# Shaping a minibinder for an SDR family oxidoreductase

The target is an SDR family oxidoreductase: MNINLTAPMKLTRKVLPFMVESGKGNIINVASIGGLNGARGGAAYTASKFGLVGLTKNIGFIYANKGIRCNVICPGGVDTEITSNQKPNAFGVERIMSGTGNNIRSGSPEEIANIALFLASDESSLVNGATIVADAGWTAY

The starting minibinder is: NKKKLKKIKDVLLEYYGKYSDVPQEEKQEVLQALLVALGIAMAPADDDDDDDDGLEKLIKKLKKIIKDLIKIVLDDDDDDD

Backbone model:
């Protein structure tokens, strides 16, 4: 139920028919490195972010012949808000902390906006169905 | 072209900052709405990018789309019809 009413799915349902009719469209989603790895958020948060990466790939592939691109940005250590807002059990904290030592720095909203502008522009016209990890290399292993 | 991108970026950051006091989960939905709006606004891409009237129209279109999509993601009560 709520997955069908989440912001990216609601927006996609509203705009995608218009884009198909016009023969052009460009959808830029924001997920998280938690949509690519079993990083700890809540289970619902993690599932929604994995789903958004999958939705991006599905739309980018299925509608490519309609002039539509769909890509997703996966930010990493932008203050790690999900981790700081949770009280996971001791087991979960230990697993999460094994990865945090690799994080060089957090990104800024401006850095994410720059990636979005590139994906929105014709300079990225060949990029479709792509997952763009923006975590300063934190999860590159 | 640099001037165009900077102005678009400033609009996105302005709206993102405007909702800085919503809960963290809602900030992610605001960001999503901003990026979908950006994609819609820039998708026509028959470029008048050297035309000042074209840039001003794009910015107005972008702001309108942002407002509409943010209402969808935040369930803003002041446009119940």

Every structure and outcome here is a computed prediction, with nothing measured.

## The central helix and its flanks

Q: How does binding respond when the starting binder, the first parent, takes isoleucine in place of Gln28, glutamate in place of Val36, histidine in place of Asp47 and phenylalanine in place of Leu69?

A: Predicted binding is greatly reduced, and the candidate is dropped. Val36 and Leu69 originally rest against target Leu11; afterwards no reliable complex emerges. Charge beside that leucine may be responsible, but no swap is isolated.

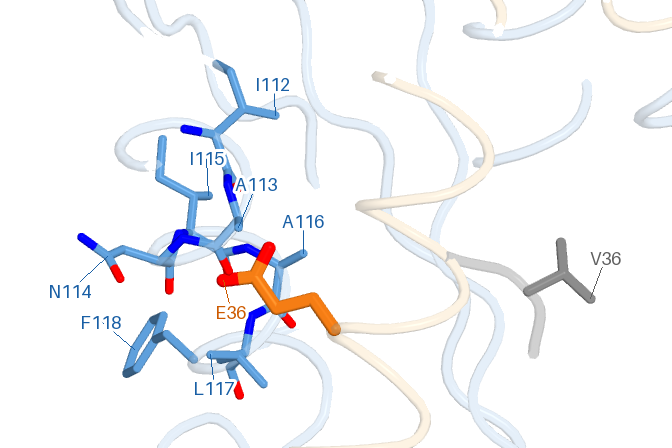
Glutamate (orange) in place of Val36 (gray), overlaid on the parent's pose, with target Ile112 through Phe118 (blue). The close-ups each come from a single predicted structure, whose polar contacts are dashed; the text follows the consensus of the predictions, so the two can differ.

Q: What happens to affinity with proline in place of Leu31, isoleucine in place of Leu38, glutamate in place of Ile40 and alanine in place of Asp46?

A: Predicted affinity falls steeply, so the parent stays. Leu31, Leu38 and Ile40 cover nonpolar target residues including Val30, Leu117 and Val15, whereas the candidate cannot be placed convincingly. Proline could disrupt the helix, and glutamate could bury a charge.

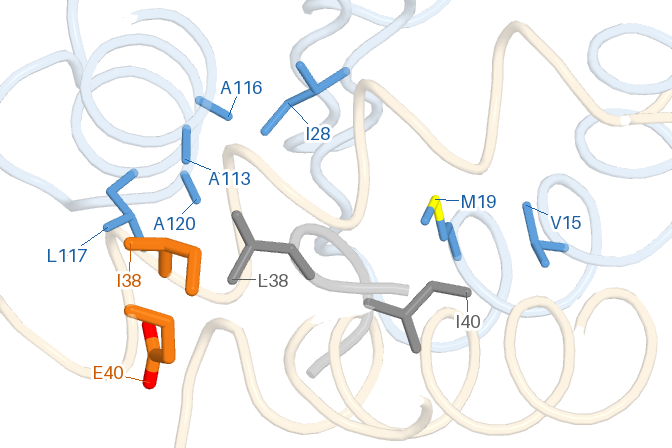
Isoleucine in place of Leu38 and glutamate in place of Ile40, overlaid on the parent's pose, with target Val15 and Leu117.

Q: With aspartate in place of Ala45, is binding tightened or loosened?

A: Tightened, by the look of the prediction, and the swap is kept. This loop residue goes from grazing target Asp122 to grazing target Lys24. Charge attraction may help, though so light a contact explains little.

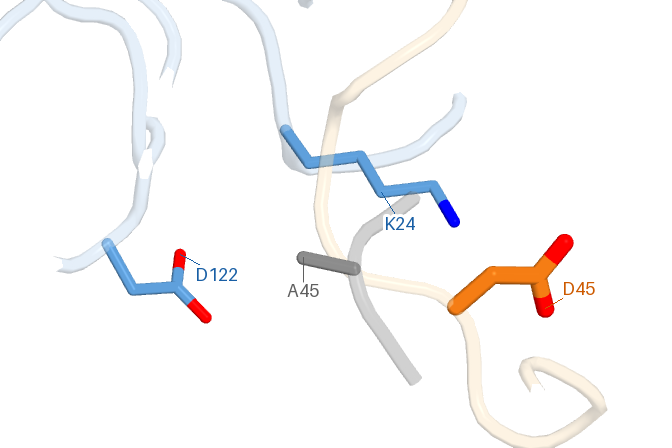
Aspartate in place of Ala45, with target Lys24 and Asp122.

Q: Would one anticipate weaker binding with arginine in place of Leu5?

A: No, better binding is expected, and this candidate becomes the parent. Leucine, on the first helix, only brushes target Leu117. The longer, positive arginine forms a salt bridge with target Glu123, a plausible source of the gain.

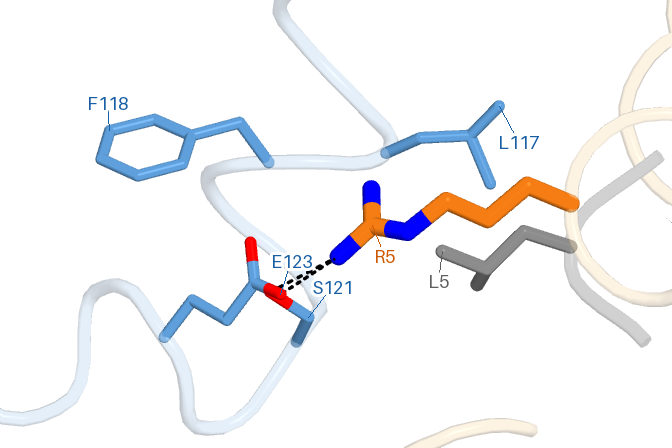
Arginine in place of Leu5, with target Leu117 and Glu123.

## The nonpolar face

Q: Do leucine in place of Ile8 and methionine in place of Val36 cost any binding?

A: No, computed binding holds, and the parent stays. Position 8 still meets target Leu117, while methionine reaches target Val15 as well as Leu11. Possibly offsetting that, binder Tyr16 and Leu35 lose target Pro109 and Ala116, respectively.

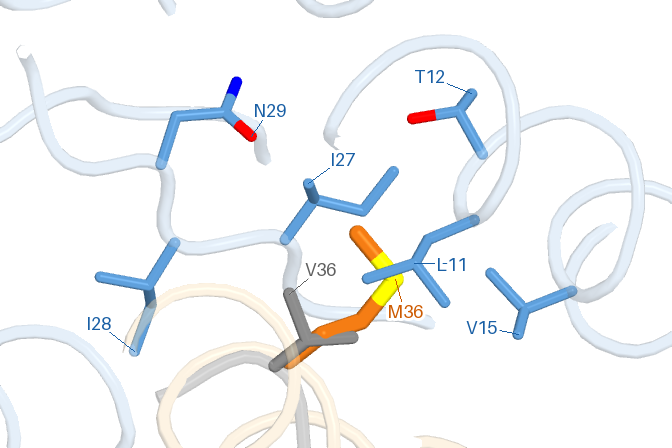
Methionine in place of Val36, with target Leu11 and Val15.

Q: Is lysine in place of Leu69 an upgrade?

A: No, it is a large predicted downgrade and is discarded. Leu69, on the third helix, lies against target Leu11, and with lysine no dependable arrangement appears. This greasy contact probably tolerates charge poorly.

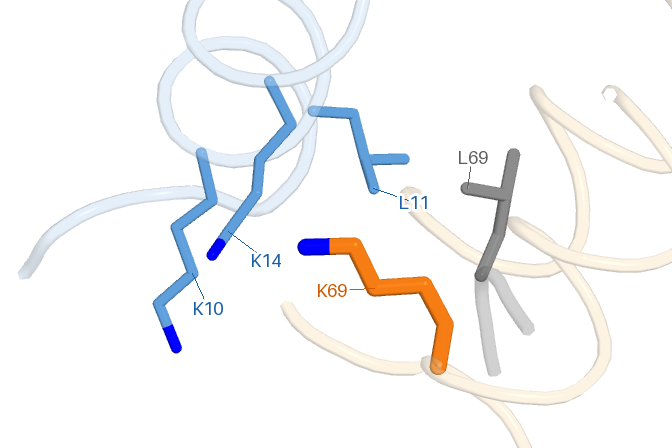
Lysine in place of Leu69, overlaid on the parent's pose, with target Lys10, Leu11 and Lys14.

Q: What follows from methionine in place of Tyr16, leucine in place of Gln24, threonine in place of Gln28 and methionine in place of Val73?

A: Modelled binding is much reduced, so none is kept. Both methionines retain their predecessors' partners. Position 24 leaves target Thr80 for firmer contact with Gln86, and position 28 drifts from target Ser32 and Ile33 toward Asn4. Binder Gln32 and Ile72 lose packing against target Val30 and Leu11, respectively, which may matter more.

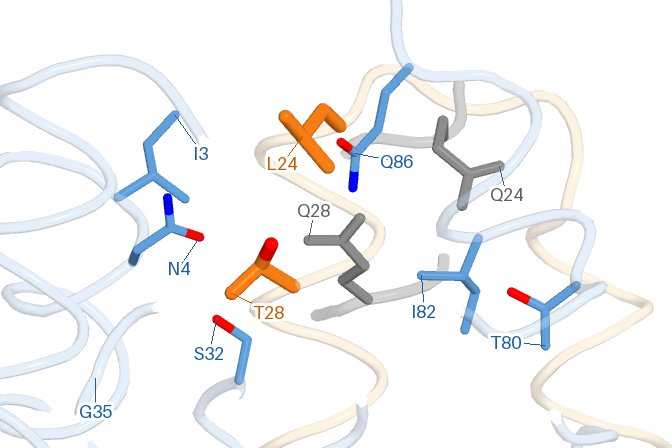
Threonine in place of Gln28 and leucine in place of Gln24, with target Asn4, Ser32 and Gln86.

Q: Where does affinity go with phenylalanine in place of Tyr16, valine in place of both Leu35 and Leu38, and serine in place of Val73?

A: Predicted affinity falls, and the parent stands. Positions 16 and 35 keep their partners. However, Val38 loses target Ala116 and only skims Leu117 and Ala120, while Ser73 scarcely reaches target Ala7 and Leu11. The smaller side chains probably underfill these nonpolar patches.

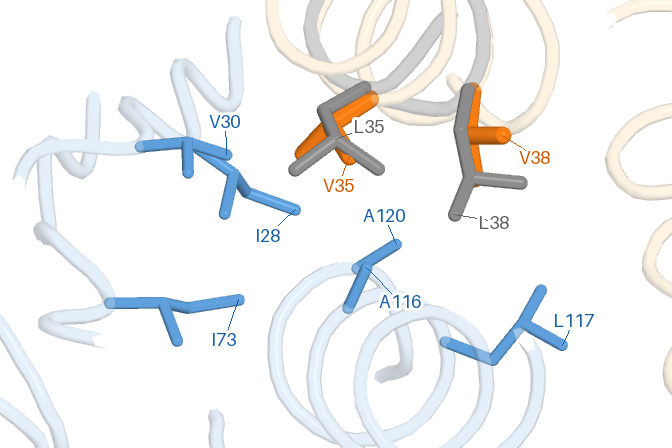
Valine in place of Leu35 and Leu38, with target Ile28, Ala116 and Leu117.

Q: Do glutamine in place of Gly39 and glutamate in place of Ile72 tighten or loosen binding?

A: They loosen it greatly in the prediction and are dropped. Gly39 sits lightly against target Asn26, Ile28 and Ala120, and Ile72 leans on target Leu11 and Lys14. The candidate finds no credible fit; crowding at 39 or charge at 72 could be responsible.

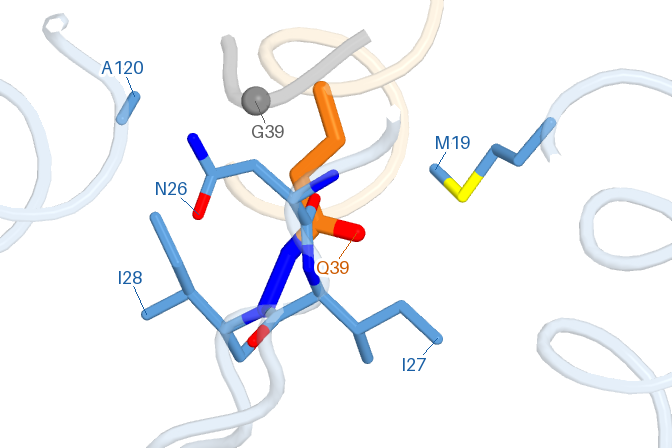
Glutamine in place of Gly39, with target Asn26, Ile28 and Ala120.

## The polar contacts

Q: Should we expect weaker binding with leucine in place of Gln28 and glutamine in place of Glu29?

A: No, comparable binding is expected, and the parent remains. Position 28 trades glancing contacts with target Ser32 and Ile33 for Asn4 and Val30. Position 29 stays on target Ala7, a contact that apparently needs no charge.

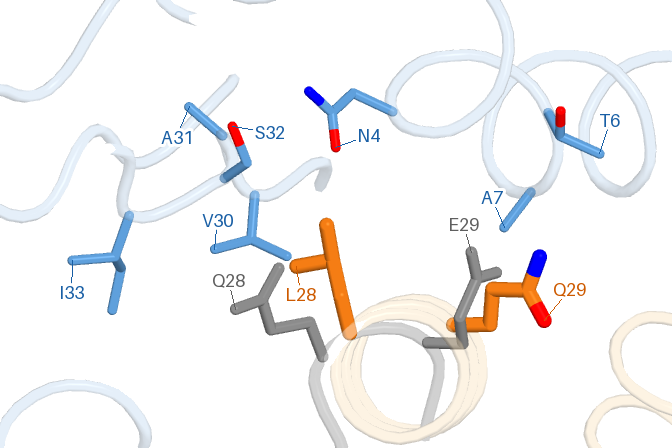
Leucine in place of Gln28 and glutamine in place of Glu29, with target Asn4, Ala7 and Val30.

Q: Does methionine in place of Lys9 cost anything?

A: Yes, much predicted binding is lost, so lysine stays. Besides touching target Ala113 and Leu117, it forms a salt bridge with target Glu110 and a hydrogen bond to Asn114. Methionine lacks the charged tip, which likely explains why no trustworthy complex results.

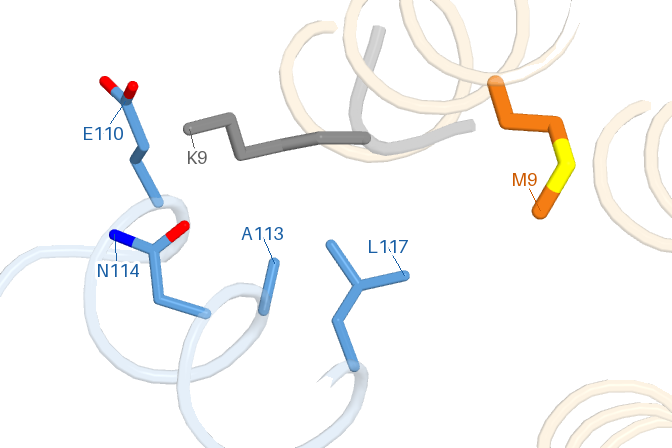
Methionine in place of Lys9, overlaid on the parent's pose, with target Glu110 and Asn114.

Q: Is aspartate in place of Glu29, with arginine in place of Lys61, an upgrade?

A: Yes, a predicted upgrade, and both carry forward. Position 29 still rests on target Ala7, and position 61 has no lasting target contact either way. The contacts do not explain the gain.

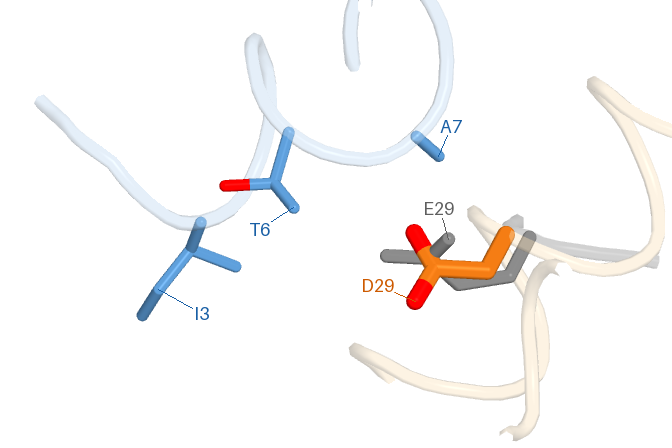
Aspartate in place of Glu29, with target Ile3, Thr6 and Ala7.

Q: What does glutamate in place of Lys9 mean for binding?

A: Predicted binding is sharply reduced, and the swap is rejected. Lysine's links to target Glu110 and Asn114 give way to an uncertain placement. Repulsion from Glu110 may contribute, but neutral methionine also fares badly, suggesting that the positive tip itself matters.

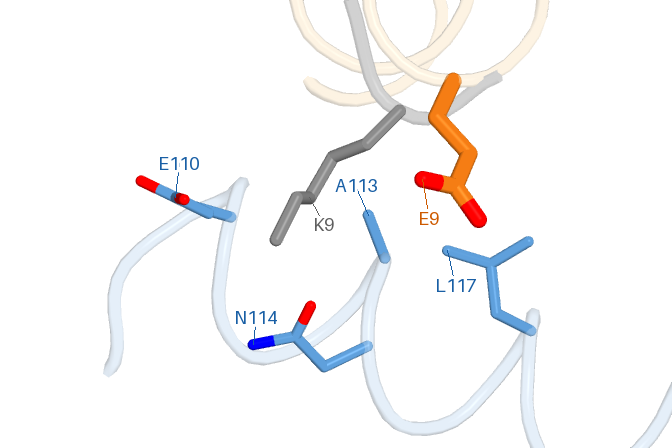
Glutamate in place of Lys9, overlaid on the parent's pose, with target Glu110 and Asn114.

Q: What happens to affinity with histidine in place of Gln32?

A: Computed affinity falls, so glutamine stays. It hydrogen-bonds to target Asn29 and the backbone of Ile28 and Val30. Histidine gains target Leu52 but loses Ala7 and the Ile28 bond. A flexible amide seems to match this strand better than a ring.

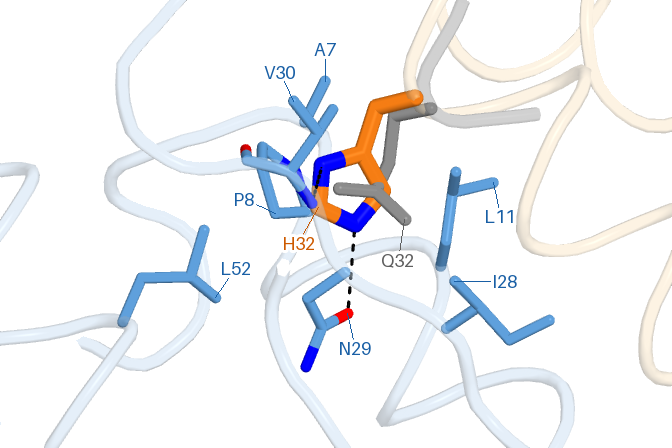
Histidine in place of Gln32, with target Ile28, Asn29, Val30 and Leu52.

## Around the rim

Q: Would one anticipate weaker binding with tyrosine in place of Arg5?

A: No, similar binding is predicted, and arginine remains. In this parent it merely brushes target Leu117, without the earlier salt bridge, whereas tyrosine settles against that leucine. The bridge therefore seems dispensable.

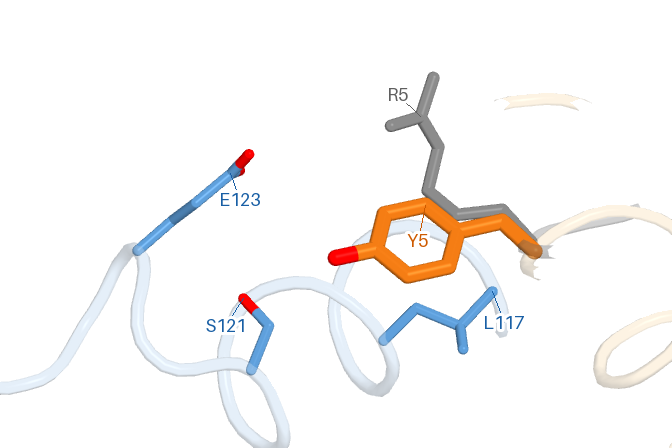
Tyrosine in place of Arg5, with target Leu117 and Glu123.

Q: Is there a cost to arginine in place of Lys7, methionine in place of Lys18, alanine in place of Pro44 and glutamate in place of Ile72?

A: No, predicted binding improves, and all four carry forward. Positions 7 and 18 make no steady target contact, and 44 still grazes target Lys24. Glu72 keeps target Leu11 and Lys14 as partners and adds a salt bridge to that lysine, which binder Leu69 now also meets. The bridge may explain the gain, though it is not isolated. In hindsight, Gln39 looks the likelier problem in the earlier Glu72 candidate.

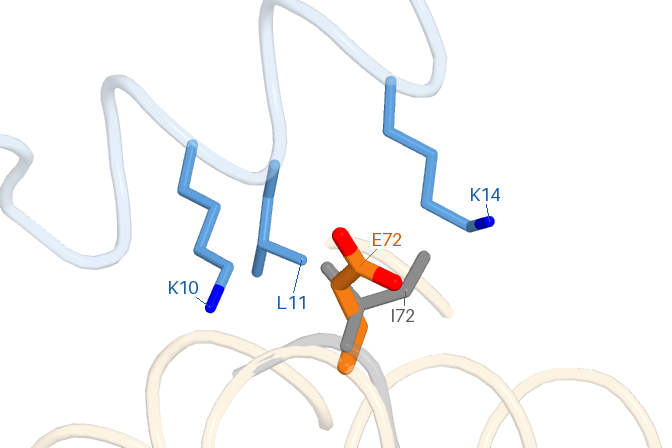
Glutamate in place of Ile72, with target Leu11 and Lys14.

Q: Is alanine in place of Gln24 an upgrade?

A: No, more of a sidegrade as modelled, and it is not kept. Faint contacts with target Ile33 and Gly34 give way to packing against Leu36, without evident benefit.

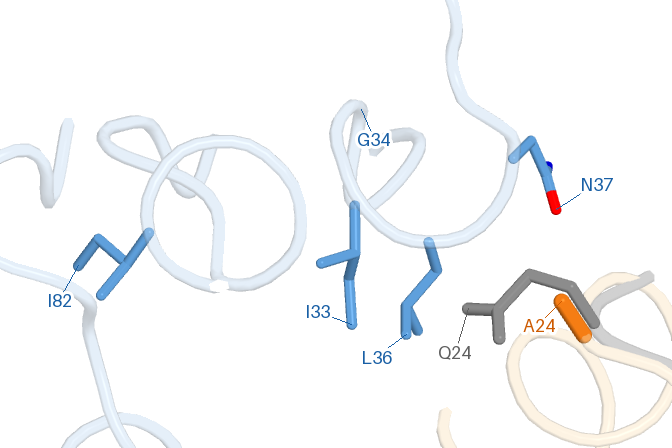
Alanine in place of Gln24, with target Ile33, Gly34 and Leu36.

Q: How does methionine in place of Ile40 affect binding?

A: Predicted binding is essentially unaltered, so the parent stays. Both side chains cover target Val15 and Met19, and binder Leu69 gains contact with that valine. Either nonpolar shape appears adequate.

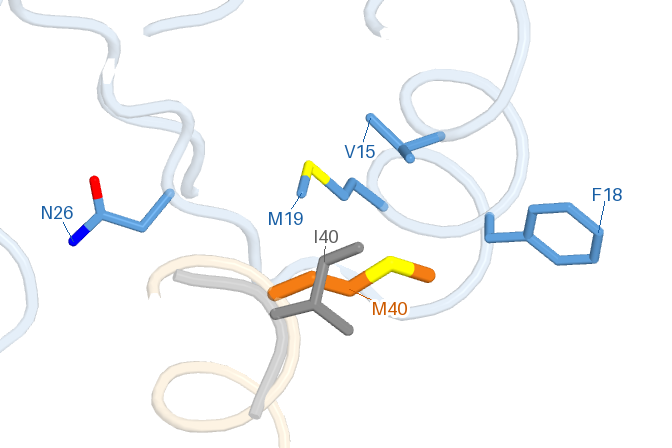
Methionine in place of Ile40, with target Val15 and Met19.

## The whole interface

The best design, predicted to bind far better than the start, is: NKKKRKRIKDVLLEYYGMYSDVPQEEKQDVLQALLVALGIAMAADDDDDDDDDGLEKLIKRLKKIIKDLIKEVLDDDDDDD

It carries Arg5, Arg7, Met18, Asp29, Ala44, Asp45, Arg61 and Glu72, and its interface is confidently modelled.

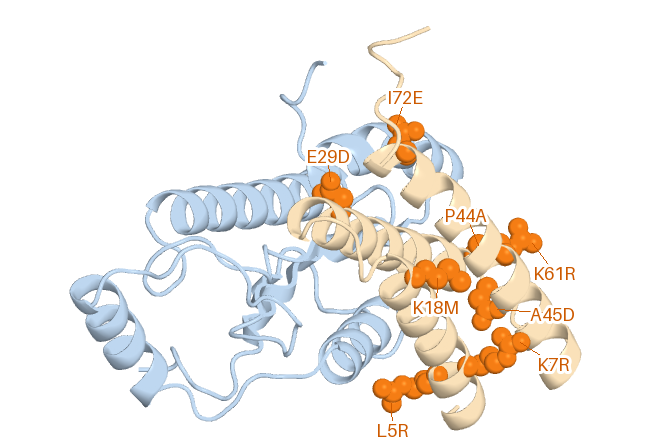
The final complex, with the target pale blue, the binder pale orange and side chains changed from the start as orange spheres.

The predictions favor two polar anchors on the binder: Lys9 for target Glu110 and Asn114, and Gln32 for the target strand from Ile28 to Val30. Around them they favor a well-filled nonpolar face. Binder Leu31 and Leu35 cover target Val30, binder Leu38 covers target Leu117, binder Val36, Leu69 and Val73 surround target Leu11, and isoleucine or methionine at 40 meets target Val15 and Met19.

At the edges, they appear to favor acidic residues at binder positions 45 and 72, near target Lys24 and Lys14, and arginine or tyrosine at 5. They argue against replacing either anchor or putting lysine at 69. Less certainly, since those swaps come in groups, they disfavor charge at 36 or 40, proline at 31, bulk at 39, and smaller side chains at 38 and 73.